Mutating a minibinder against an Odoribacter transposase IS200-like domain-containing protein

Target sequence: MLVCLKRGFGLFLFFTHEGRALMCNFEISFFFCKFDISVSIYLRMPRQARKQSVTAIYHVILRGMDKMSLFYDDNDRKLFLKQLKSQVCPDFEIYCYCLMTNHIHLLVKSNLLSHYMHHIAFVYAMWFNAKYHRKGYLFQDRFRSEGIETENYLIQCFRYILQNPVKAGICRQVSDYRWSSYRLYYNSSASFVNVGFIKNFFSDRIQFEKYLLERNQTSFLEYLSERQMRDERLREMLKALLRGRDIHTLAKDEQKMILRQMLRETDVELRQLARISGVSIGIIRYLNE

Starting binder: MNEDYVEYARYELKDYTAEEILEFYLDFIENVKESGYDIPEEELEEVHEAFFEIIEIKAKEEE

Structure prediction before any mutation:
Amino acid sequence: MLVCLKRGFGLFLFFTHEGRALMCNFEISFFFCKFDISVSIYLRMPRQARKQSVTAIYHVILRGMDKMSLFYDDNDRKLFLKQLKSQVCPDFEIYCYCLMTNHIHLLVKSNLLSHYMHHIAFVYAMWFNAKYHRKGYLFQDRFRSEGIETENYLIQCFRYILQNPVKAGICRQVSDYRWSSYRLYYNSSASFVNVGFIKNFFSDRIQFEKYLLERNQTSFLEYLSERQMRDERLREMLKALLRGRDIHTLAKDEQKMILRQMLRETDVELRQLARISGVSIGIIRYLNE
Amino acid sequence: MNEDYVEYARYELKDYTAEEILEFYLDFIENVKESGYDIPEEELEEVHEAFFEIIEIKAKEEE
């Protein structure tokens, strides 16, 4: 069904699965269009482009281009949360969120992660661009994700996400940040966040709140600094030169050739190349002489 | 990179069907309605044209 919502036209089009076009008002057209389209979209889900988690549970990060703010006011955050809520279904469940100024953390379960995340990110970006008179990309890369395969890692990731505002110095306690899902836990109101799943790992609210005060010792998918972003780009370049091979399994002459090529063709620093390649700084200094 | 709405939508939505892209548009319109912010009519027209240009291309390809 095609719908024209330009002011002053007053004309709506929709069609059935058989492809017949019918004219009706917007609210009726929207209902039938949404219902039929959702069924078609579900049956035509795009192929997954990334490694799938066995549990289908992911830590997801959306980040702005060049540390750009994703939210300028509270209404922008409210709209993003409404967009999240609109996508909740049996194939897309949300356990946790945190809306930082220039990036977003999510803890979600989905067998169709890329579809739902692309929908959320693209629709928000189009609206944000329209509101603020911007063109082009809002998010750097579509999103980043990490599969979560154990219960222990899950609850530690949950804690990490909710602690982000405290770690960033925005607030003193997890409970102080309005734009995370913390306040939805142990709240009598129904919400779009599946709080029951996470709550099953805690005996009561006291244990839950005590756990959220503990410091994380585990490394998680993080918002990267400019140095870390530069390292990631150089790592991809090295990976391309290796053509999927491990640098440590190469013949010594080929290893040296690839490392020299990195030194010649990029602005990589010696310590940086040692870090991304896993080859000692002493060897790399020798090759650079 | 300052691309117009059409080029951005064409790149980001290239792997979706016309029906899926229509759902994206309807959710965009829902966001406009619920935000209470009055986006200028010319801006909304640009977004509308971008979505429907891509929908028409995809619908023809799907025949």
């Amino acid at each position: 069904m095609l719908v024209c919502l330009k002011r002053g036209f007053g004309l709506f089009l929709f069609f059935t699965h058989e492809g017949r076009a019918l004219m009706c008002n917007f609210e009726i057209s929207f209902f039938f269009c949404k219902f039929d389209i959702s069924v078609s979209i579900y049956l035509r889900m795009p192929r997954q482009a990334r490694k799938q988690s066995v549990t289908a549970i992911y830590h997801v990060i959306l980040r702005g281009m060049d540390k750009m703010s994703l939210f300028y006011d509270d209404n922008d955050r409210k709209l993003f949360l409404k967009q999240l809520k609109s996508q909740v279904c049996p194939d897309f469940e949300i356990y946790c969120y945190c809306l930082m100024t220039n990036h977003i953390h999510l803890l979600v379960k989905s067998n169709l992660l890329s579809h739902y995340m692309h929908h959320i990110a693209f629709v928000y970006a189009m609206w944000f661009n329209a509101k603020y008179h911007r063109k082009g990309y809002l998010f750097q890369d579509r999103f980043r994700s990490e599969g979560i395969e154990t219960e222990n890692y899950l609850i530690q990731c949950f804690r990490y996400i909710l602690q982000n505002p405290v770690k960033a110095g925005i607030c003193r306690q997890v409970s102080d940040y309005r734009w995370s899902s913390y306040r939805l836990y142990y709240n009598s109101s129904a919400s779009f966040v599946n709080v029951g799943f996470i709550k099953n790992f805690f005996s009561d609210r006291i244990q839950f709140e005590k756990y959220l005060l503990e410091r994380n010792q585990t490394s998680f998918l993080e918002y990267l600094s400019e140095r870390q972003m530069r390292d990631e780009r150089l790592r991809e370049m090295l990976k391309a030169l290796l053509r999927g091979r491990d640098i440590h399994t190469l013949a010594k002459d080929e290893q040296k050739m690839i490392l020299r090529q990195m030194l010649r063709e990029t602005d990589v620093e010696l310590r940086q190349l040692a870090r991304i390649s896993g080859v000692s700084i002493g060897i790399i200094r020798y090759l650079n002489e | 990179m300052n691309e117009d709405y059409v080029e951005y939508a064409r790149y980001e939505l290239k792997d979706y069907t016309a029906e899926e892209i229509l759902e994206f548009y309807l959710d965009f319109i829902e966001n406009v309605k619920e935000s209470g912010y009055d986006i200028p009519e010319e801006e909304l027209e640009e977004v509308h044209e971008a979505f429907f240009e891509i929908i028409e291309i995809k619908a023809k390809e799907e025949e």

The starting design, a 63-residue, three-helix minibinder, lay across a largely helical face of the target. Binder Tyr5, Tyr8, Leu13, Phe24, Phe28 and Phe51 covered a nonpolar patch formed by target Phe122, Val123, Met126 and Trp127. Around it, binder Tyr16 and Asp27 hydrogen-bonded to target His118 and His119, respectively. All structures and outcomes here were computed, and none was measured. Each mutant was built on, and compared with, the best design so far, called the incumbent. Mutations always refer to the binder.

1. Asn31→Leu changed a helix 2 residue that lay against target Leu79 and Trp127 and hydrogen-bonded to Gln83. The mutation greatly boosted predicted affinity, and this mutant became the incumbent. Leucine gave up the hydrogen bond but packed against the same residues, while a shift in pose brought binder Ser35 onto target Leu79. A nonpolar side chain probably suited this greasy site better than an amide, which is costly to strip of water.

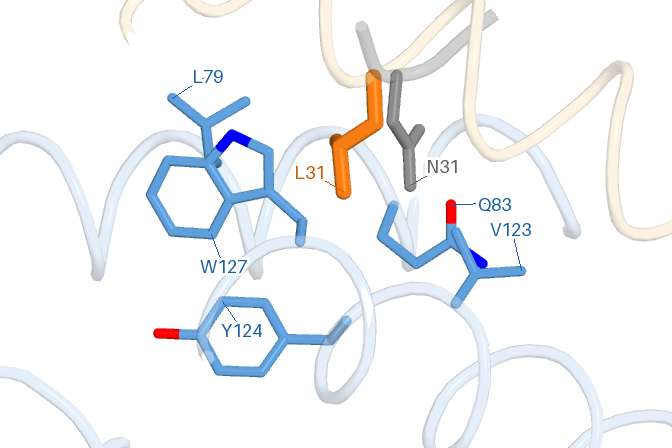
Asn31→Leu near target Leu79, Gln83 and Trp127, with the old side chain gray, the new one orange and target residues blue. Throughout, dashed lines are the polar contacts of just the one model drawn; only those that persist from model to model count as bonds in the text.

2. Leu13→Ile and Tyr16→Ala altered a helix 1 contact with target Phe122 and a loop residue that packed against and hydrogen-bonded to target His118. Modelled binding was severely impaired, and the incumbent stayed. Ile13 still reached Phe122, but Ala16 made no lasting contact, and binder Glu12 lost its hydrogen bonding to target His118 and Tyr137. Removing the ring may have loosened this edge, although isoleucine's different branching could also have contributed.

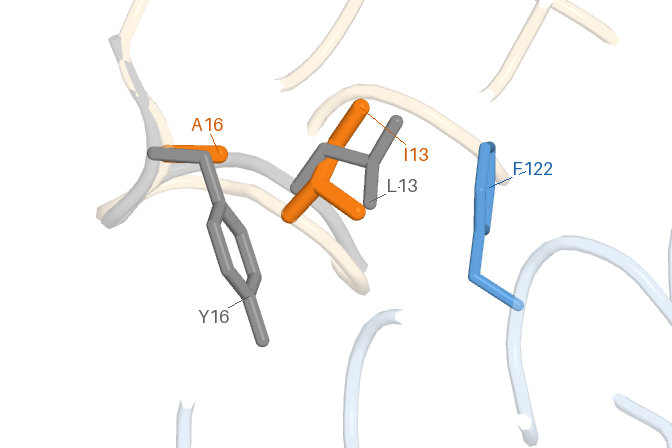
Leu13→Ile and Tyr16→Ala with target Phe122, the old binder laid onto the new pose.

3. Glu20→Lys, Leu31→Arg and Glu46→Asn came together. Glu20 had formed a salt bridge with target Arg44, Leu31 had nestled among target Leu79, Gln83 and Trp127, and Glu46 had grazed target Lys135. Predicted binding deteriorated sharply, and the mutant was dropped. Lys20 lay against target His115, Asn46 had no stable partner, and Arg31 hydrogen-bonded to Gln83 but left Trp127. A charge in the nonpolar site and the lost salt bridge were both plausible causes.

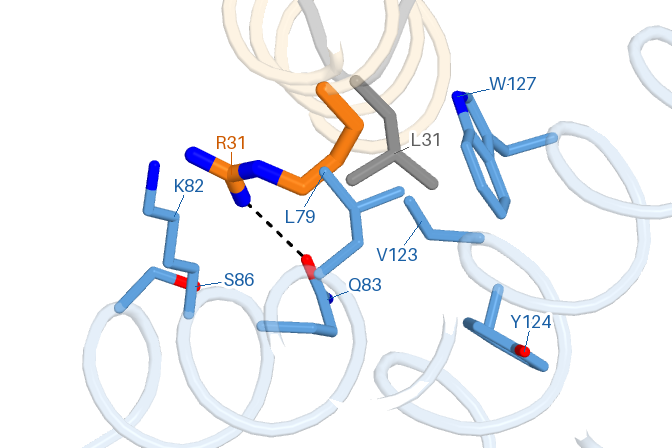
Leu31→Arg among target Leu79, Lys82, Gln83 and Trp127.

4. Thr17→Tyr, Phe28→Ile and Pro40→Met were combined. Loop residues Thr17 and Pro40 had only brushed the target, the former at Arg44 and the latter at Ala130 and His133, while Phe28 in helix 2 had covered target Met126 and Trp127. The computed verdict was impairment, so the incumbent stood. Tyr17 and Met40 settled against Arg44 and His133, respectively, but Ile28 traded Trp127 for target Val123, and binder Ile39 also left Trp127. Poorer coverage of the tryptophan may have outweighed the new loop contacts.

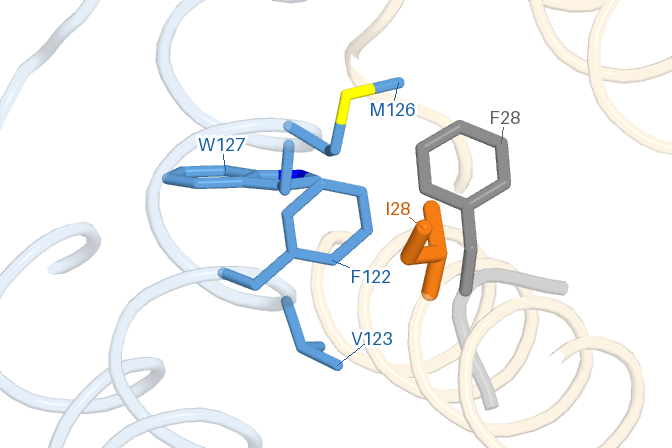
Phe28→Ile beside target Phe122, Val123, Met126 and Trp127.

5. Phe24→Glu and Leu31→Arg replaced helix 2 residues that rested on target His119 and Phe122, and on target Leu79, Gln83 and Trp127, respectively. The mutant was predicted to hold on far more loosely than the incumbent and was discarded. Glu24 hydrogen-bonded to His119, and Arg31 to Gln83 and target Ser86, but position 31 again lost Trp127. The new polar bonds probably did not repay the cost of partly burying charges.

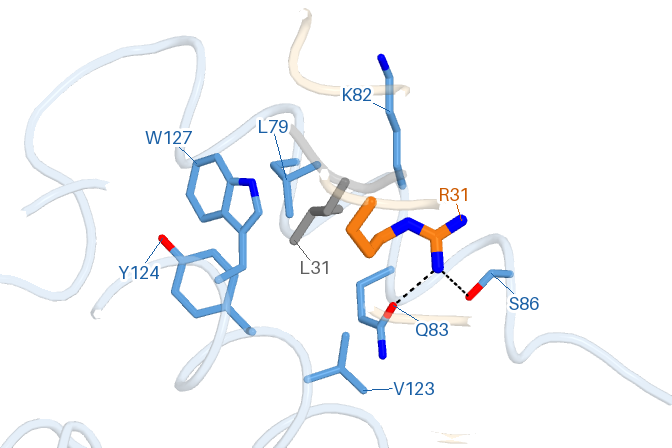
Leu31→Arg near target Leu79, Gln83, Ser86 and Trp127.

6. Tyr5→Phe removed the hydroxyl from a helix 1 ring lying on target Met126. The mutation badly compromised predicted affinity and was not kept. Phe5 still touched Met126, but the pose moved: binder Tyr8 left that methionine, and binder Glu34 and Asp38 lost their salt bridges to target Lys82 and Lys131. No hydrogen bond from Tyr5 to the target had been seen, so its contacts did not explain the movement.

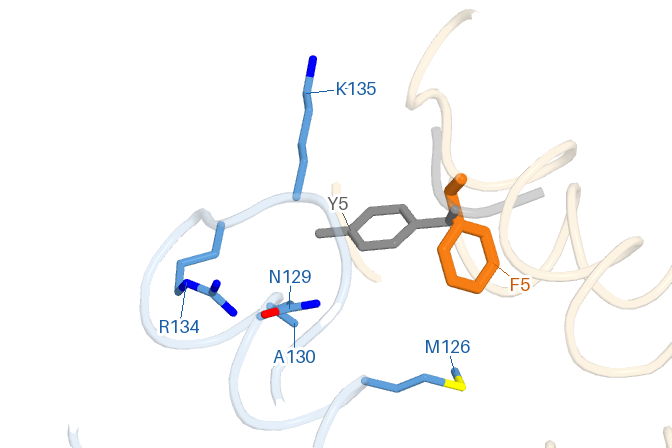
Tyr5→Phe near target Met126, Asn129 and Lys135.

7. Val32→Ala shortened a helix 2 side chain at the fringe of target Trp127. Modelled binding was essentially preserved, and the incumbent stayed. Alanine also just skimmed the ring, suggesting that valine's extra bulk had contributed little.

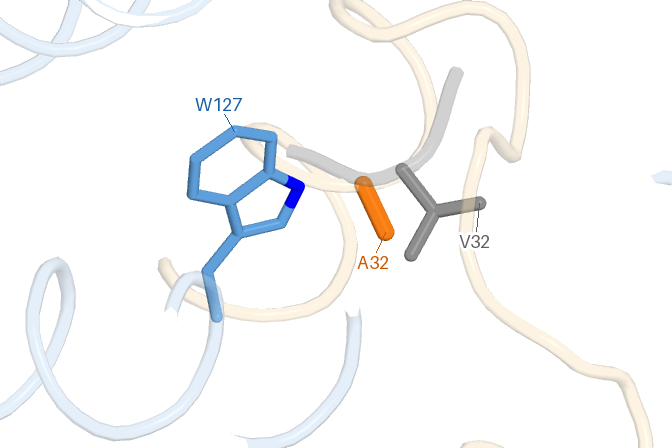
Val32→Ala beside target Trp127.

8. Ala9→Ile, Val32→Ala and Phe52→Gln touched all three helices. Ala9 had sat against target Phe122, Val32 had skimmed target Trp127, and Phe52 had no steady contact. Predicted binding improved, making this mutant the incumbent. Ile9 now packed against target Met126, while contacts at 32 and 52 were unchanged. Since Val32→Ala alone had been neutral, added nonpolar bulk at 9 was a plausible cause, though an indirect effect of Gln52 could not be excluded.

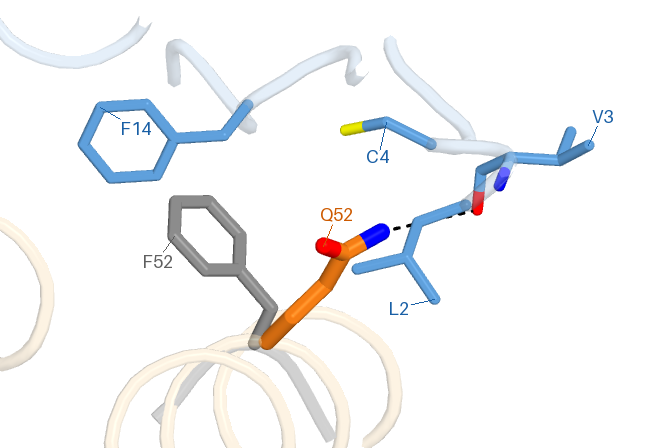
Phe52→Gln with target Leu2, Val3, Cys4 and Phe14, the old binder laid onto the new pose.

9. Tyr5→Phe was paired with Glu19→Ala. Tyr5 had rested on target Met126, and Glu19 in helix 2 had hydrogen-bonded to target Ser40. The computed verdict was impairment, and neither mutation was kept. Phe5 left Met126 and only grazed target Lys135, while Ala19 made glancing contact with target Ser40 and Leu43. Binder Tyr8 again lost Met126, hinting that the change at 5 was responsible.

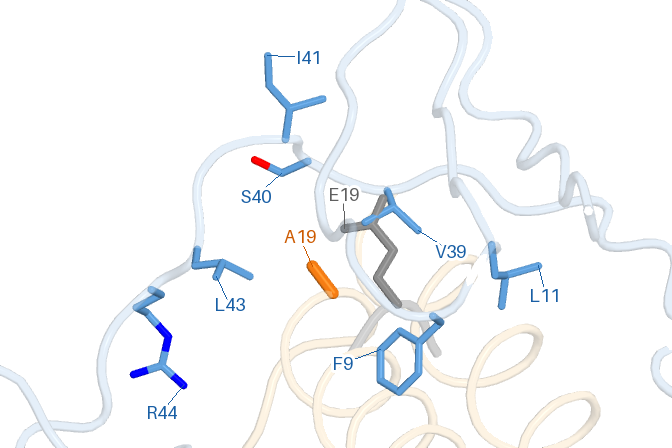
Glu19→Ala near target Ser40, Ile41, Leu43 and Arg44.

10. Tyr5→Phe, at the same Met126 contact, was tested alone on the current incumbent. The mutant was predicted to grip the target much more loosely and was set aside. Phe5 kept Met126, but binder Tyr8 lost it once more, and binder Asp4 left target Lys135. The hydroxyl may have helped seat helix 1, by a route the contacts did not reveal.

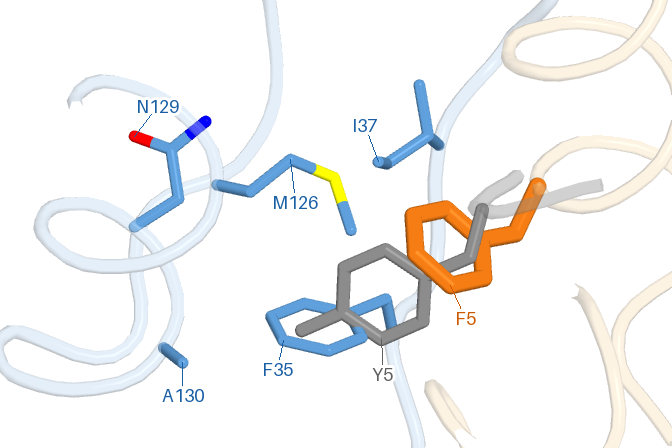
Tyr5→Phe near target Met126, Asn129 and Ala130.

11. Glu19→Asp, Glu20→Tyr and Glu23→Gln reworked the start of helix 2. Glu19 had hydrogen-bonded to target Ser40, Glu20 had touched target Ile41, and Glu23 had touched Ile41 and target His119. The mutations spared predicted affinity without displacing the incumbent. Tyr20 lay against target Leu43 and His115, while Asp19 and Gln23 barely reached the target. This rim appeared tolerant, although gains and losses might have cancelled.

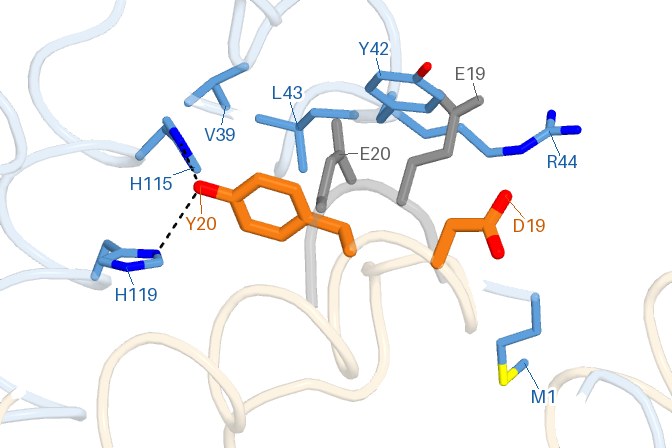
Glu20→Tyr and Glu19→Asp near target Met1, Leu43, His115 and His119.

12. Glu19→Ala and Tyr37→Asn removed the hydrogen-bond partner of target Ser40 and a loop ring that by now had no steady target contact. Modelled binding was improved, and the mutant became the incumbent. Neither new residue engaged the target, and binder Glu43 let go of target His133, so the contacts did not account for the gain. Neither mutation was tested alone.

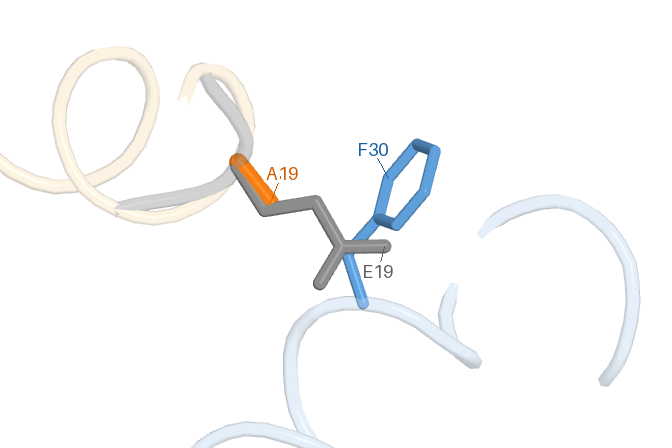
Glu19→Ala with target Phe30, the old binder laid onto the new pose.

13. Leu13→Asn changed the helix 1 residue resting on target Phe122. Predicted binding deteriorated drastically, and the incumbent stood. The mutant could not be placed on the target with confidence, so no new contacts could be read. A small polar amide was probably a poor substitute for leucine against an aromatic ring.

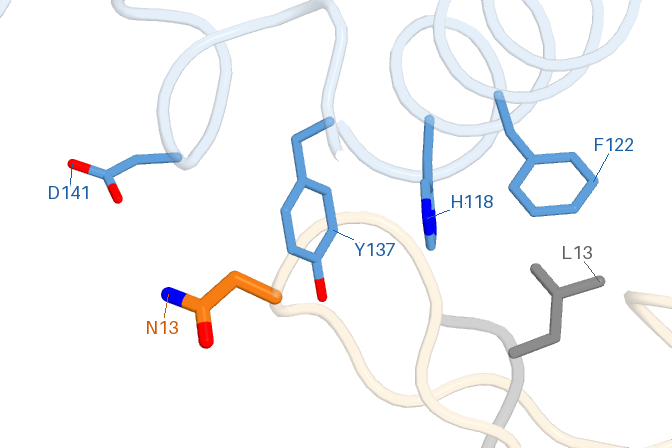
Leu13→Asn near target His118, Phe122 and Tyr137, the mutant laid onto the earlier design's pose.

14. Phe24→Ala and Asp27→Ser trimmed helix 2. Phe24 had lain on target His119 and Phe122, while Asp27 had hydrogen-bonded to target Gln87 and His119 and touched Val123. The computed verdict was no appreciable change, and the incumbent stayed. Ala24 still reached Phe122, and Ser27 kept the His119 bond and the Val123 contact. Binder Phe28 gained target Ala130, perhaps offsetting the lost bulk.

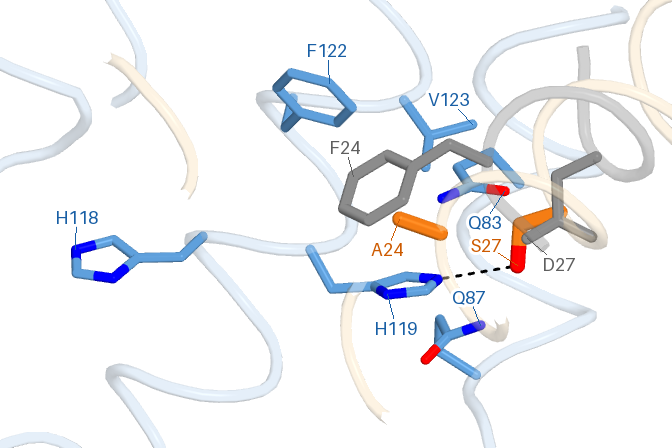
Asp27→Ser and Phe24→Ala near target Gln87, His119, Phe122 and Val123.

15. Leu31→Gln and Glu34→Ile replaced the helix 2 residue packed among target Leu79, Gln83 and Trp127 and the salt-bridge partner of target Lys82. The mutant was predicted to hold on far more loosely than the incumbent and was dropped. Gln31 kept Trp127 and hydrogen-bonded to the Leu79 backbone, while Ile34 touched Leu79 and Lys82 without pairing the charge. Renewed polarity at 31 fitted the earlier pattern, but the lost salt bridge may have shared the blame.

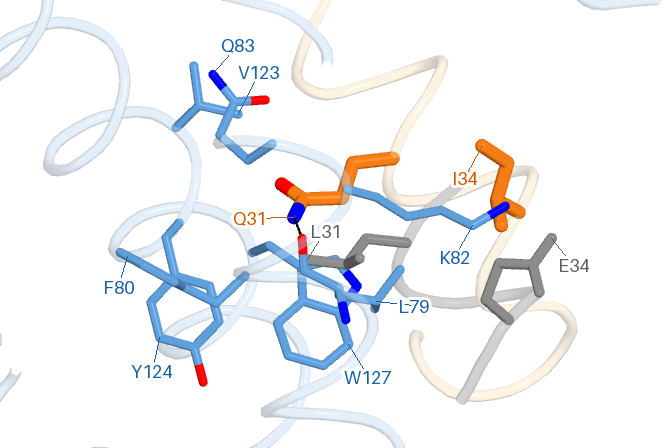
Leu31→Gln and Glu34→Ile near target Leu79, Lys82, Gln83 and Trp127.

Mutant 12 was the best overall, carrying Ala9→Ile, Glu19→Ala, Asn31→Leu, Val32→Ala, Tyr37→Asn and Phe52→Gln. Its interface was modelled with confidence, and its predicted binding far exceeded that of the starting design.

Final binder: MNEDYVEYIRYELKDYTAAEILEFYLDFIELAKESGNDIPEEELEEVHEAFQEIIEIKAKEEE

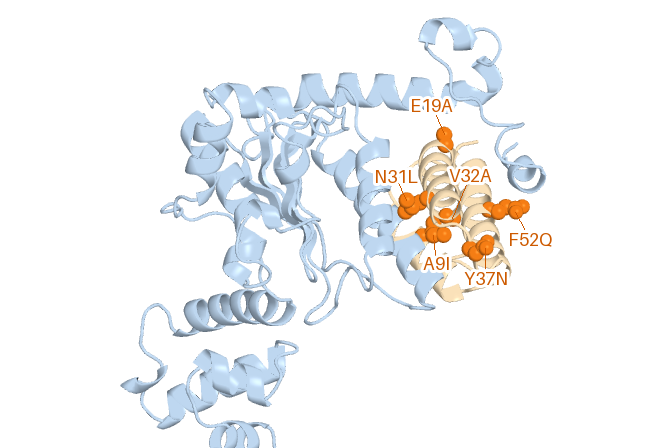
The final complex, with the target pale blue, the binder pale orange and side chains that differ from the start as orange spheres.

Overall, the predictions favored nonpolar coverage of the target's hydrophobic face. The clearest preferences were for binder Leu31 against target Leu79 and Trp127, Leu13 against Phe122, and Tyr5, hydroxyl included, against Met126. Combined mutations gave weaker support for bulky Ile9 on Met126, aromatic Phe28 across Met126 and Trp127, Tyr16 on His118, and acidic Glu34 beside Lys82. Binder positions 19, 20, 23 and 32 looked tolerant, and 24 and 27 accepted small, uncharged residues together. The predictions disfavored phenylalanine at 5, asparagine at 13, and every polar or charged residue tried at 31, even when it made a hydrogen bond to the target.